The target was a cupin type-2 domain-containing protein from Candidatus Microthrix parvicella, and the sequence used may be a single domain of it.

Target sequence: MDEHSGEIEPGTVIDMAGEVIGLSASHGEACLMAHGSGPPVRLEGHTIGLGSLTADSMPPHSGEMHPDGDEVLITVSGVIDVDLELDSGTRTVRVGPGQALVVPKGVWHLIRLVEPGQVVNITPGPRGEHRPLAPIPG

The binder was a largely helical miniprotein of 77 residues.

Starting sequence: SEVDERFEEELEELEEIFEAVGVENSEEIIDIVKEQYEKLTEELRESYLDQIFRMIERAVEEGQEKNLVPMLEKPYI

In silico complex, binder last:
């Protein structure tokens, strides 16, 4: 009867290829959200997603920033580099399997692929910004 | 609702911007935005509006409107 509300029935195993887990700020309650196309829809709290990164599937932007809180990126497989635009200058850090990076609130950053794999994002909301792709060289 | 009224107002403004700039695929962009908006629960629509119109505005300001369809249709992290 109530299967369309986004609430998670206890014991449900979630396939992260199609779904994102939302955790509300008020009580940390979990809900399911669709793993959509385009700029991610966020909620007040955090969303937990699993991204499968290959050379052909990188996000279509040249930077992102989350003004509402810190983001956590966890590399499950593969390797990424993350460019962080800090007050002290841009710093690039490499994040491999079993490692994580905290991206501070308000810091512009860009994820670049080193080796294909999967990355968990734990991302604050409800706001977010993205820079467009650079012009394509002729 | 108030978010739906905001959507209609901002969409109208976007159409005016696209016409003024001469964005060739404006109808496709608008259709994608409408479809994505309609799939969301009311709770999530405000977040969508905050992000999507800001992203589109930035792309137009930077001369990257040709990239808007992939920016709207491809998965993000």
């Amino acid at each position: 009867m109530d299967e369309h509300s986004g609430e998670i029935e206890p014991g449900t195993v979630i396939d992260m290829a199609g779904e994102v887990i939302g955790l509300s700020a008020s009580h940390g309650e979990a809900c399911l959200m669709a793993h959509g196309s385009g700029p991610p829809v966020r909620l007040e709290g955090h969303t937990i997603g699993l991204g499968s990164l290959t050379a052909d599937s990188m996000p279509p932007h040249s930077g992102e920033m989350h003004p509402d809180g810190d983001e956590v990126l966890i590399t499950v497989s593969g390797v990424i580099d993350v460019d962080l635009e800090l007050d002290s200058g841009t710093r690039t850090v490499r994040v491999g399997p079993g490692q994580a990076l905290v991206v501070p609130k308000g810091v512009w950053h860009l994820i670049r692929l080193v080796e294909p794999g999967q990355v968990v994002n734990i991302t604050p909301g409800p706001r977010g910004e993205h820079r467009p792709l650079a012009p394509i060289p002729g | 609702s108030e978010v739906d009224e905001r959507f209609e107002e901002e969409l109208e403004e976007l159409e005016e911007i696209f016409e003024a700039v001469g964005v060739e695929n404006s109808e496709e962009i608008i259709d994608i935005v409408k479809e994505q908006y309609e799939k969301l629960t009311e709770e999530l629509r405000e977040s969508y509006l905050d992000q999507i119109f800001r992203m589109i505005e930035r792309a137009v300001e930077e001369g990257q409107e040709k990239n808007l369809v992939p920016m709207l249709e491809k998965p993000y992290i």

The site comprised several proline-rich target loops and neighbouring strands, chiefly L32 to R42, P59 to H61 and P126 to P135. All structures and binding effects described here were computed, and none was measured. Every edit was made in the binder, on the best design so far, called the template. The starting design could not be placed reliably on the target.

## Design 1: Y76->F

Y76, in the binder's C-terminal loop, had no dependable contacts when this edit removed its hydroxyl. The design ranked lower than the template. Its placement remained uncertain, so the structure offered no explanation.

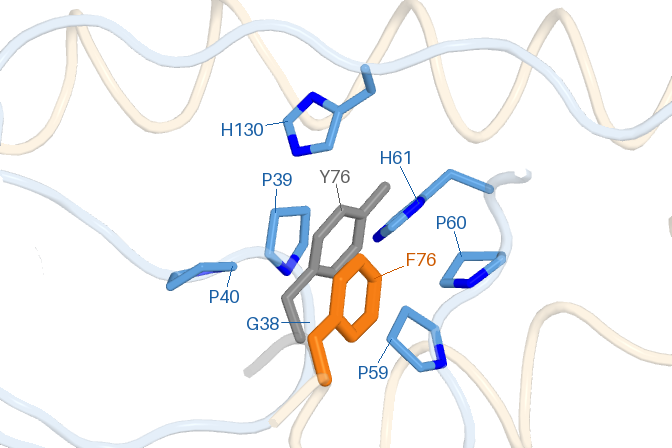
Y76->F beside target G38 to P40, P59 to H61 and H130, with the old side chain gray, the new one orange and target residues blue. Dashes in these pictures mark polar contacts in a single prediction; the text follows the consensus of the predictions, so the two can differ.

## Design 2: E73->K

This edit reversed a charge in helix 4, where E73 had no established partner. Predicted binding was weaker. The binder still lacked a settled position, so the loss could not be tied to any charged group on the target.

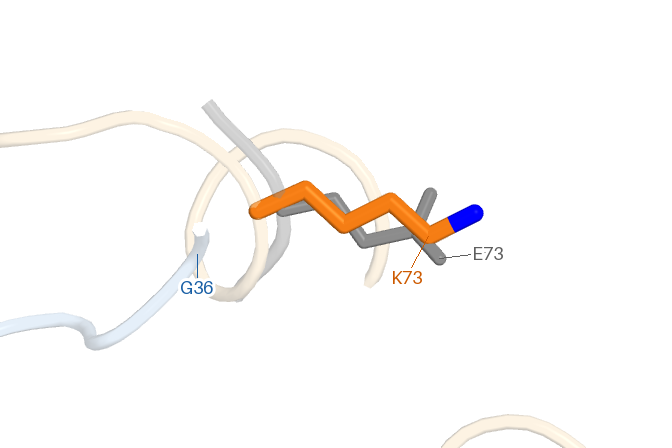
E73->K near target G36, with the old binder laid onto the new pose.

## Design 3: R58->D and A59->V

Two neighbours in helix 3, neither with known contacts, changed together: one from positive to negative, the other to a branched side chain. The pair underperformed in silico. No trustworthy complex emerged, and the two effects could not be separated.

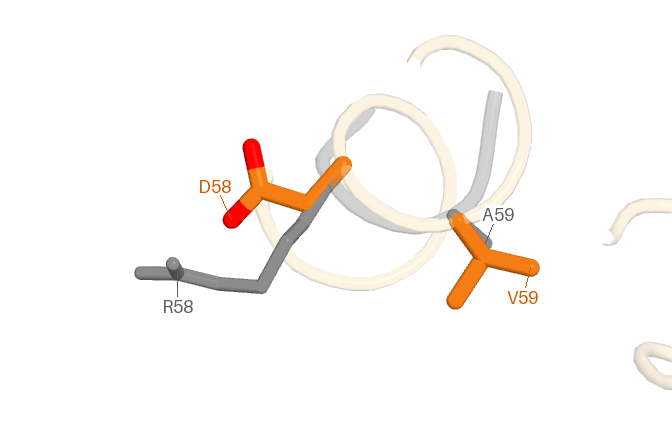
R58->D and A59->V, with the old binder laid onto the new pose and no target residue close enough to draw.

## Design 4: I77->Y

The binder's last residue, also without defined contacts, went from aliphatic to aromatic. The predicted effect was negative. The binding mode was still unresolved, leaving the cause open.

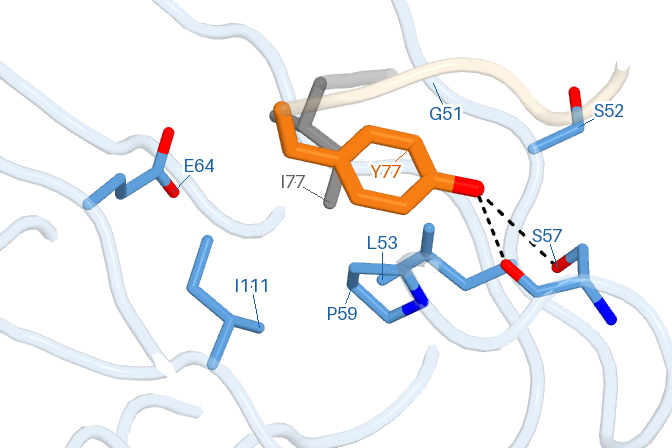
I77->Y among target residues including L53, S57, P59 and I111.

## Design 5: I52->T

I52 in helix 3, with no reliable contacts, gave way to a smaller, more polar residue that was likewise beta-branched. This design ranked far higher and became the template.

The binder now had a credible position on the target, yet T52 only grazed target P39. So light a contact hardly explained the gain. Perhaps the smaller side chain let helix 3 settle against the proline loop, or changed how the binder's own helices fitted together.

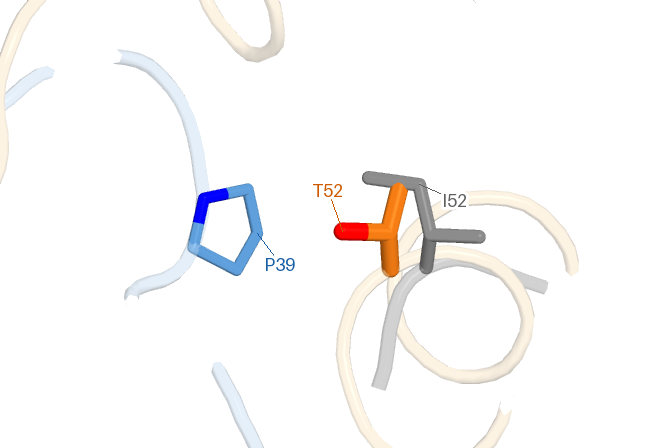
I52->T next to target P39.

## Design 6: L44->F and E65->T

L44 in helix 3 rested against target M33 and V41, while E65, in a loop, made no consistent contact. With both replaced, predicted binding was stronger, and both edits were carried forward.

F44 kept the leucine's partners and also reached target H4, whereas T65 stayed off the interface. Binder Q51 gained contact with target P40 but lost its hydrogen bond to that backbone and its contact with target R127. A broad ring plausibly covered the methionine and valine patch better, although removing the charge at 65 could also have mattered.

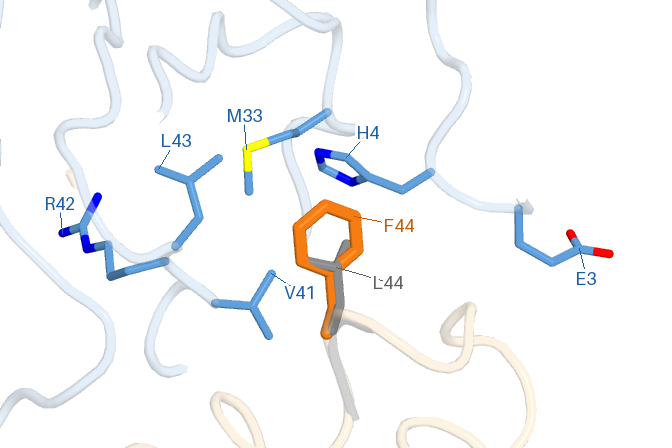
L44->F with target H4, M33, V41 and their neighbours.

## Design 7: Y76->W

In the template, Y76 lay among target G38, P39, P40, P59, P60, H61 and H130. Enlarging it to tryptophan had a strongly negative predicted effect.

W76 kept all those neighbours and added a backbone hydrogen bond to target H35. Elsewhere, binder Q36 lost its hydrogen bond to target S37, and binder Q51 switched its bond from the target backbone at P126 to P40. Prolines pair well with aromatic rings, but the larger ring may have nudged the rest of the binder out of position.

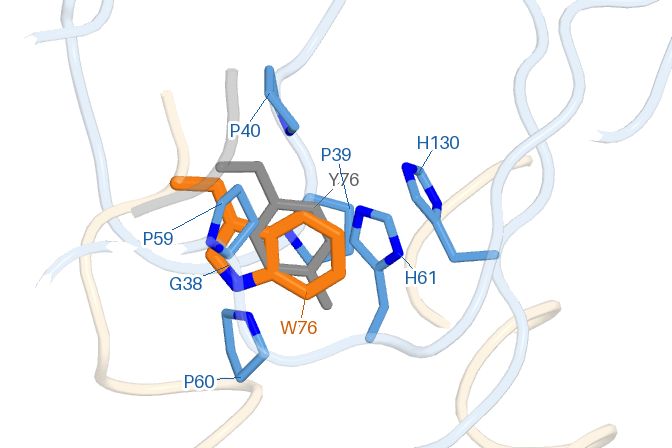
Y76->W amid target G38 to P40, P59 to H61 and H130.

## Design 8: F44->M and Q64->Y

F44 covered target H4, M33 and V41, and the loop residue Q64 leaned on target P132 and A134. The design with both edits ranked far below the template.

M44 held only M33, while Y64 extended its contacts to target P135. Binder L40, Q51 and R58 lost touch with target V41, P40 and R131, respectively. A flexible methionine was probably a poor substitute for the ring, but the tyrosine may have shared the blame.

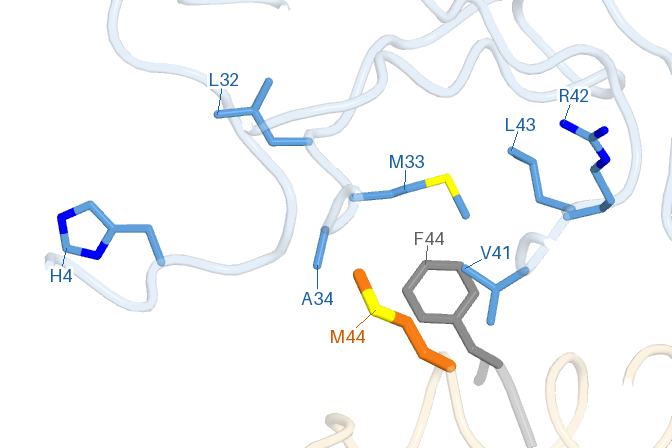
F44->M near target H4, M33, A34 and V41.

## Design 9: A59->I and Y76->F

A59 in helix 3 sat against target P132, and Y76 occupied its proline and histidine pocket. Predicted binding became much weaker with these edits, and the binder could no longer be placed with confidence. Isoleucine may have crowded P132, or the tyrosine hydroxyl may have been needed; this design could not distinguish the two.

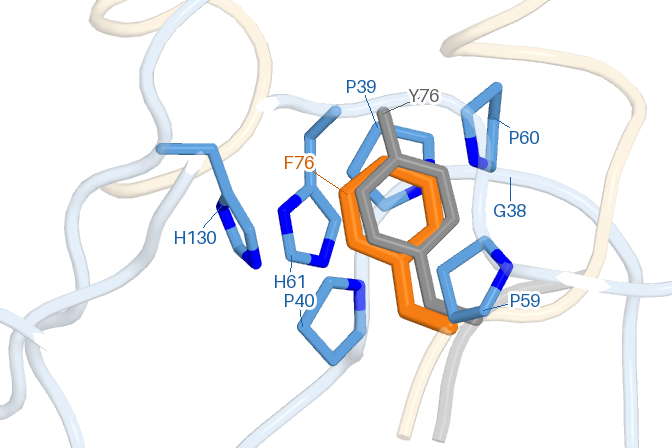
Y76->F with target G38 to P40, P59 to H61 and H130.

## Design 10: E62->V and L72->F

E62 in helix 3 touched target P132, and L72 in helix 4 made backbone hydrogen bonds with target S37 and G38. The double edit underperformed by a wide margin in silico.

V62 still met P132. F72 kept the S37 bond and reached target P39, but the G38 bond disappeared. The ring may have disturbed the backbone pairing, and valine is a poorer helix former than glutamate, so either edit could have been costly.

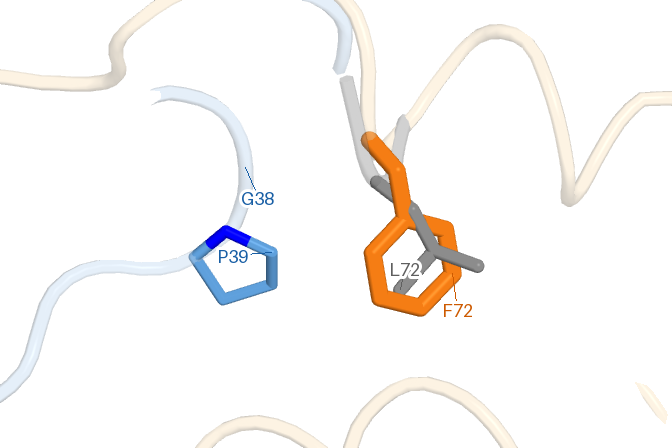
L72->F beside target G38 and P39.

## Design 11: Q36->N and A59->S

Q36 in helix 2 hydrogen-bonded to target S37, and A59 contacted target P132. One edit shortened the amide side chain and the other added a hydroxyl. The result outperformed the template in silico and replaced it.

N36 merely brushed S37, while S59 stayed against P132. Binder F44 gained target A34 and binder M71 gained target H61, as binder L40 and Q51 lost target V41 and P40. A small reseating may have helped, but neither edit could be credited alone.

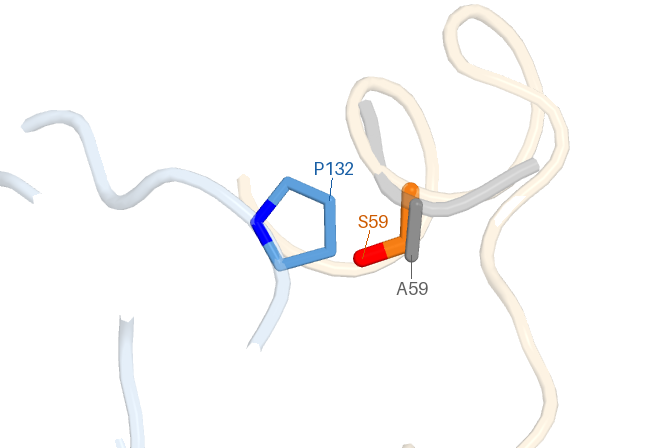
A59->S next to target P132.

## Design 12: Y76->W

On the new template, Y76 contacted target G38, P39, P40, P60, H61 and H130. With tryptophan there, the design ranked much lower.

W76 added target P59, but binder Q51 again traded its hydrogen bond to target P126 for one to P40. Binder L72 lost its bond to target S37, and binder S47 left target V41. A fuller pocket seemed to come at the expense of contacts elsewhere.

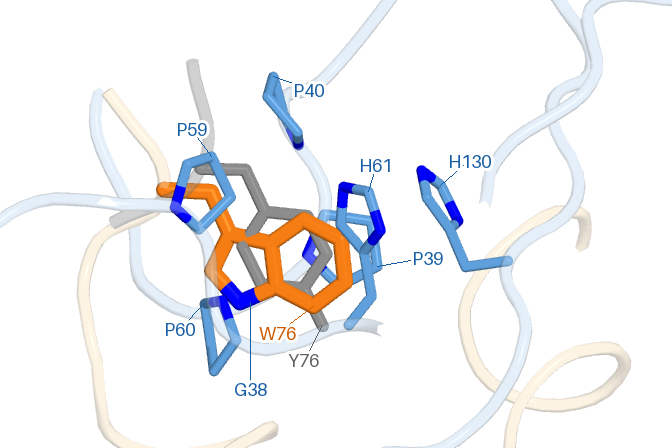
Y76->W surrounded by target G38 to P40, P59 to H61 and H130.

## Design 13: Q64->V and N67->V

The loop residues Q64 and N67 lay against target P132 and L133, respectively, and both became valine. The predicted effect was large and negative.

Both valines kept those partners, and V64 also reached target P135. Binder F44 lost target A34, binder R54 lost contact with target E129, and the hydrogen bond from binder Q51 to target P126 broke. Although hydrophobic residues might seem suited to proline and leucine, the amides may have been supporting the binder loop's shape.

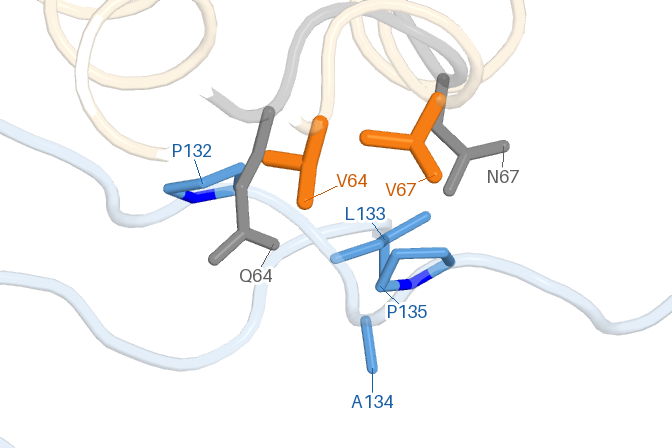
Q64->V and N67->V along target P132 to P135.

## Design 14: Q64->A

This edit alone trimmed Q64, whose only target partner was P132. Predicted binding was far weaker.

A64 touched both P132 and P135, while binder E43 lost its hydrogen bond to target S5 and binder M71 left target H61. The backbone bond to target S37 moved from binder L72 to E73. Such distant changes suggested that the glutamine helped position the binder as a whole.

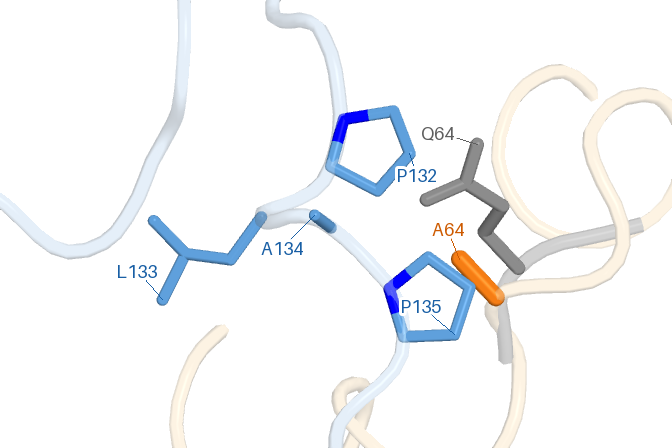
Q64->A beside target P132 to P135.

## Design 15: P70->I and Y76->W

P70 in helix 4 made only glancing contact with target P60, and Y76 sat in its usual pocket. Together the edits left the ranking essentially unchanged, and the template was kept.

I70 lightly touched target P60 and L133, W76 added target P59, and binder N36 formed a hydrogen bond to target S37. Comparison with design 12 indicated that P70->I offset the tryptophan's cost, possibly by freeing helix 4 to accommodate the larger ring.

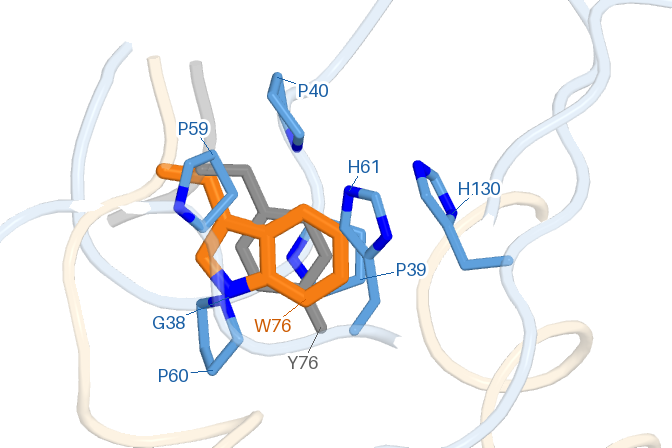
Y76->W with target G38 to P40, P59 to H61 and H130.

## Design 16: Q64->A and Y76->W

Q64, against target P132, was shortened while Y76, between the target's proline loops, was enlarged. The combination ranked far lower than the template.

Both new residues kept the same partners. However, binder E43 and Q51 lost their hydrogen bonds to target S5 and P126, echoing the single edits in designs 14 and 12. Neither edit appeared to relieve the other's disturbance.

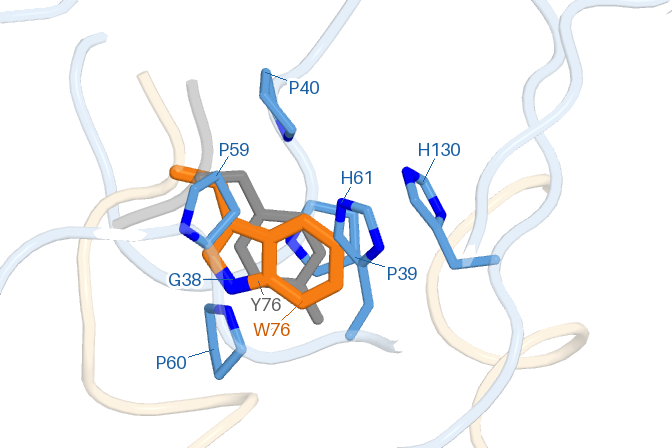
Y76->W near target G38 to P40, P59 to H61 and H130.

## Design 17: L40->F and Y76->W

The loop residue L40 just skimmed target A34, and Y76 held its pocket around target P39 and P60. Predicted binding was weaker with both replaced, though by less than with Y76->W alone.

F40 settled against target A34 and V41, W76 added target P59, and the backbone bond to target S37 shifted from binder L72 to E73. The extra hydrophobic contact may have recovered part of the tryptophan's cost.

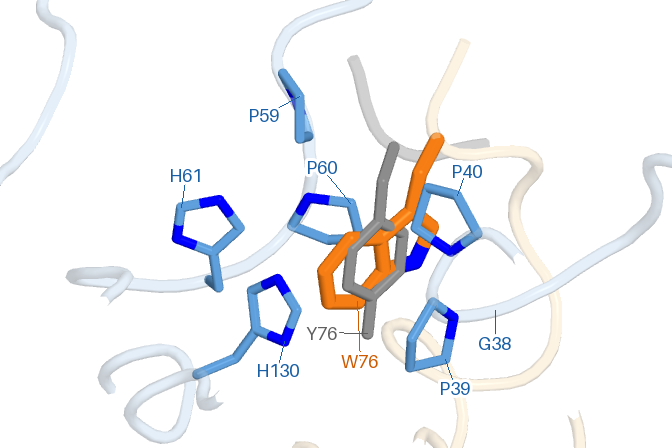
Y76->W alongside target G38 to P40, P59 to H61 and H130.

## What the predictions favor

Design 11 was the best overall, carrying Q36->N, L44->F, I52->T, A59->S and E65->T. It ranked far above the start and had a confidently predicted interface.

Final sequence: SEVDERFEEELEELEEIFEAVGVENSEEIIDIVKENYEKLTEEFRESYLDQTFRMIERSVEEGQTKNLVPMLEKPYI

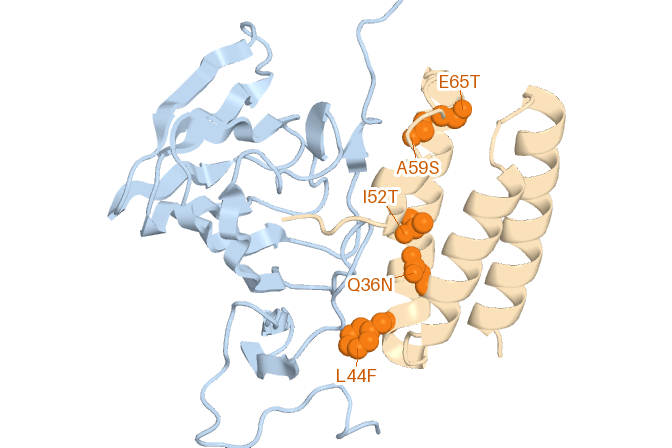
The final complex, with the target pale blue, the binder pale orange and side chains that differ from the start as orange spheres.

Binder helix 3 carried much of the modelled interface. The predictions favored an aromatic F44 over target M33, A34 and V41, a modest threonine at 52 and binder M55 near target P39, and a small residue at 59 against target P132. Polar side chains supplied anchors: binder E43 bonded to target S5, binder S47 and Q51 to the target backbone at R42 and P126, and binder R54 and R58 formed salt bridges with target E129. Most of these anchors were never varied individually.

Further along, the predictions favored glutamine at 64 beside target P132 and tyrosine at 76 among the prolines and histidines. Binder M71 and I77 added hydrophobic contact, and the backbones of binder L72 and K74 bonded to target S37 and G38.

The clearest edits to avoid were Y76->W and Q64->A on their own. Branched residues at 59 and valines at 62, 64 and 67 also appeared only in lower-ranked designs, though always with another edit. Added hydrophobic contact was no guarantee of stronger predicted binding, and often came with lost hydrogen bonds elsewhere.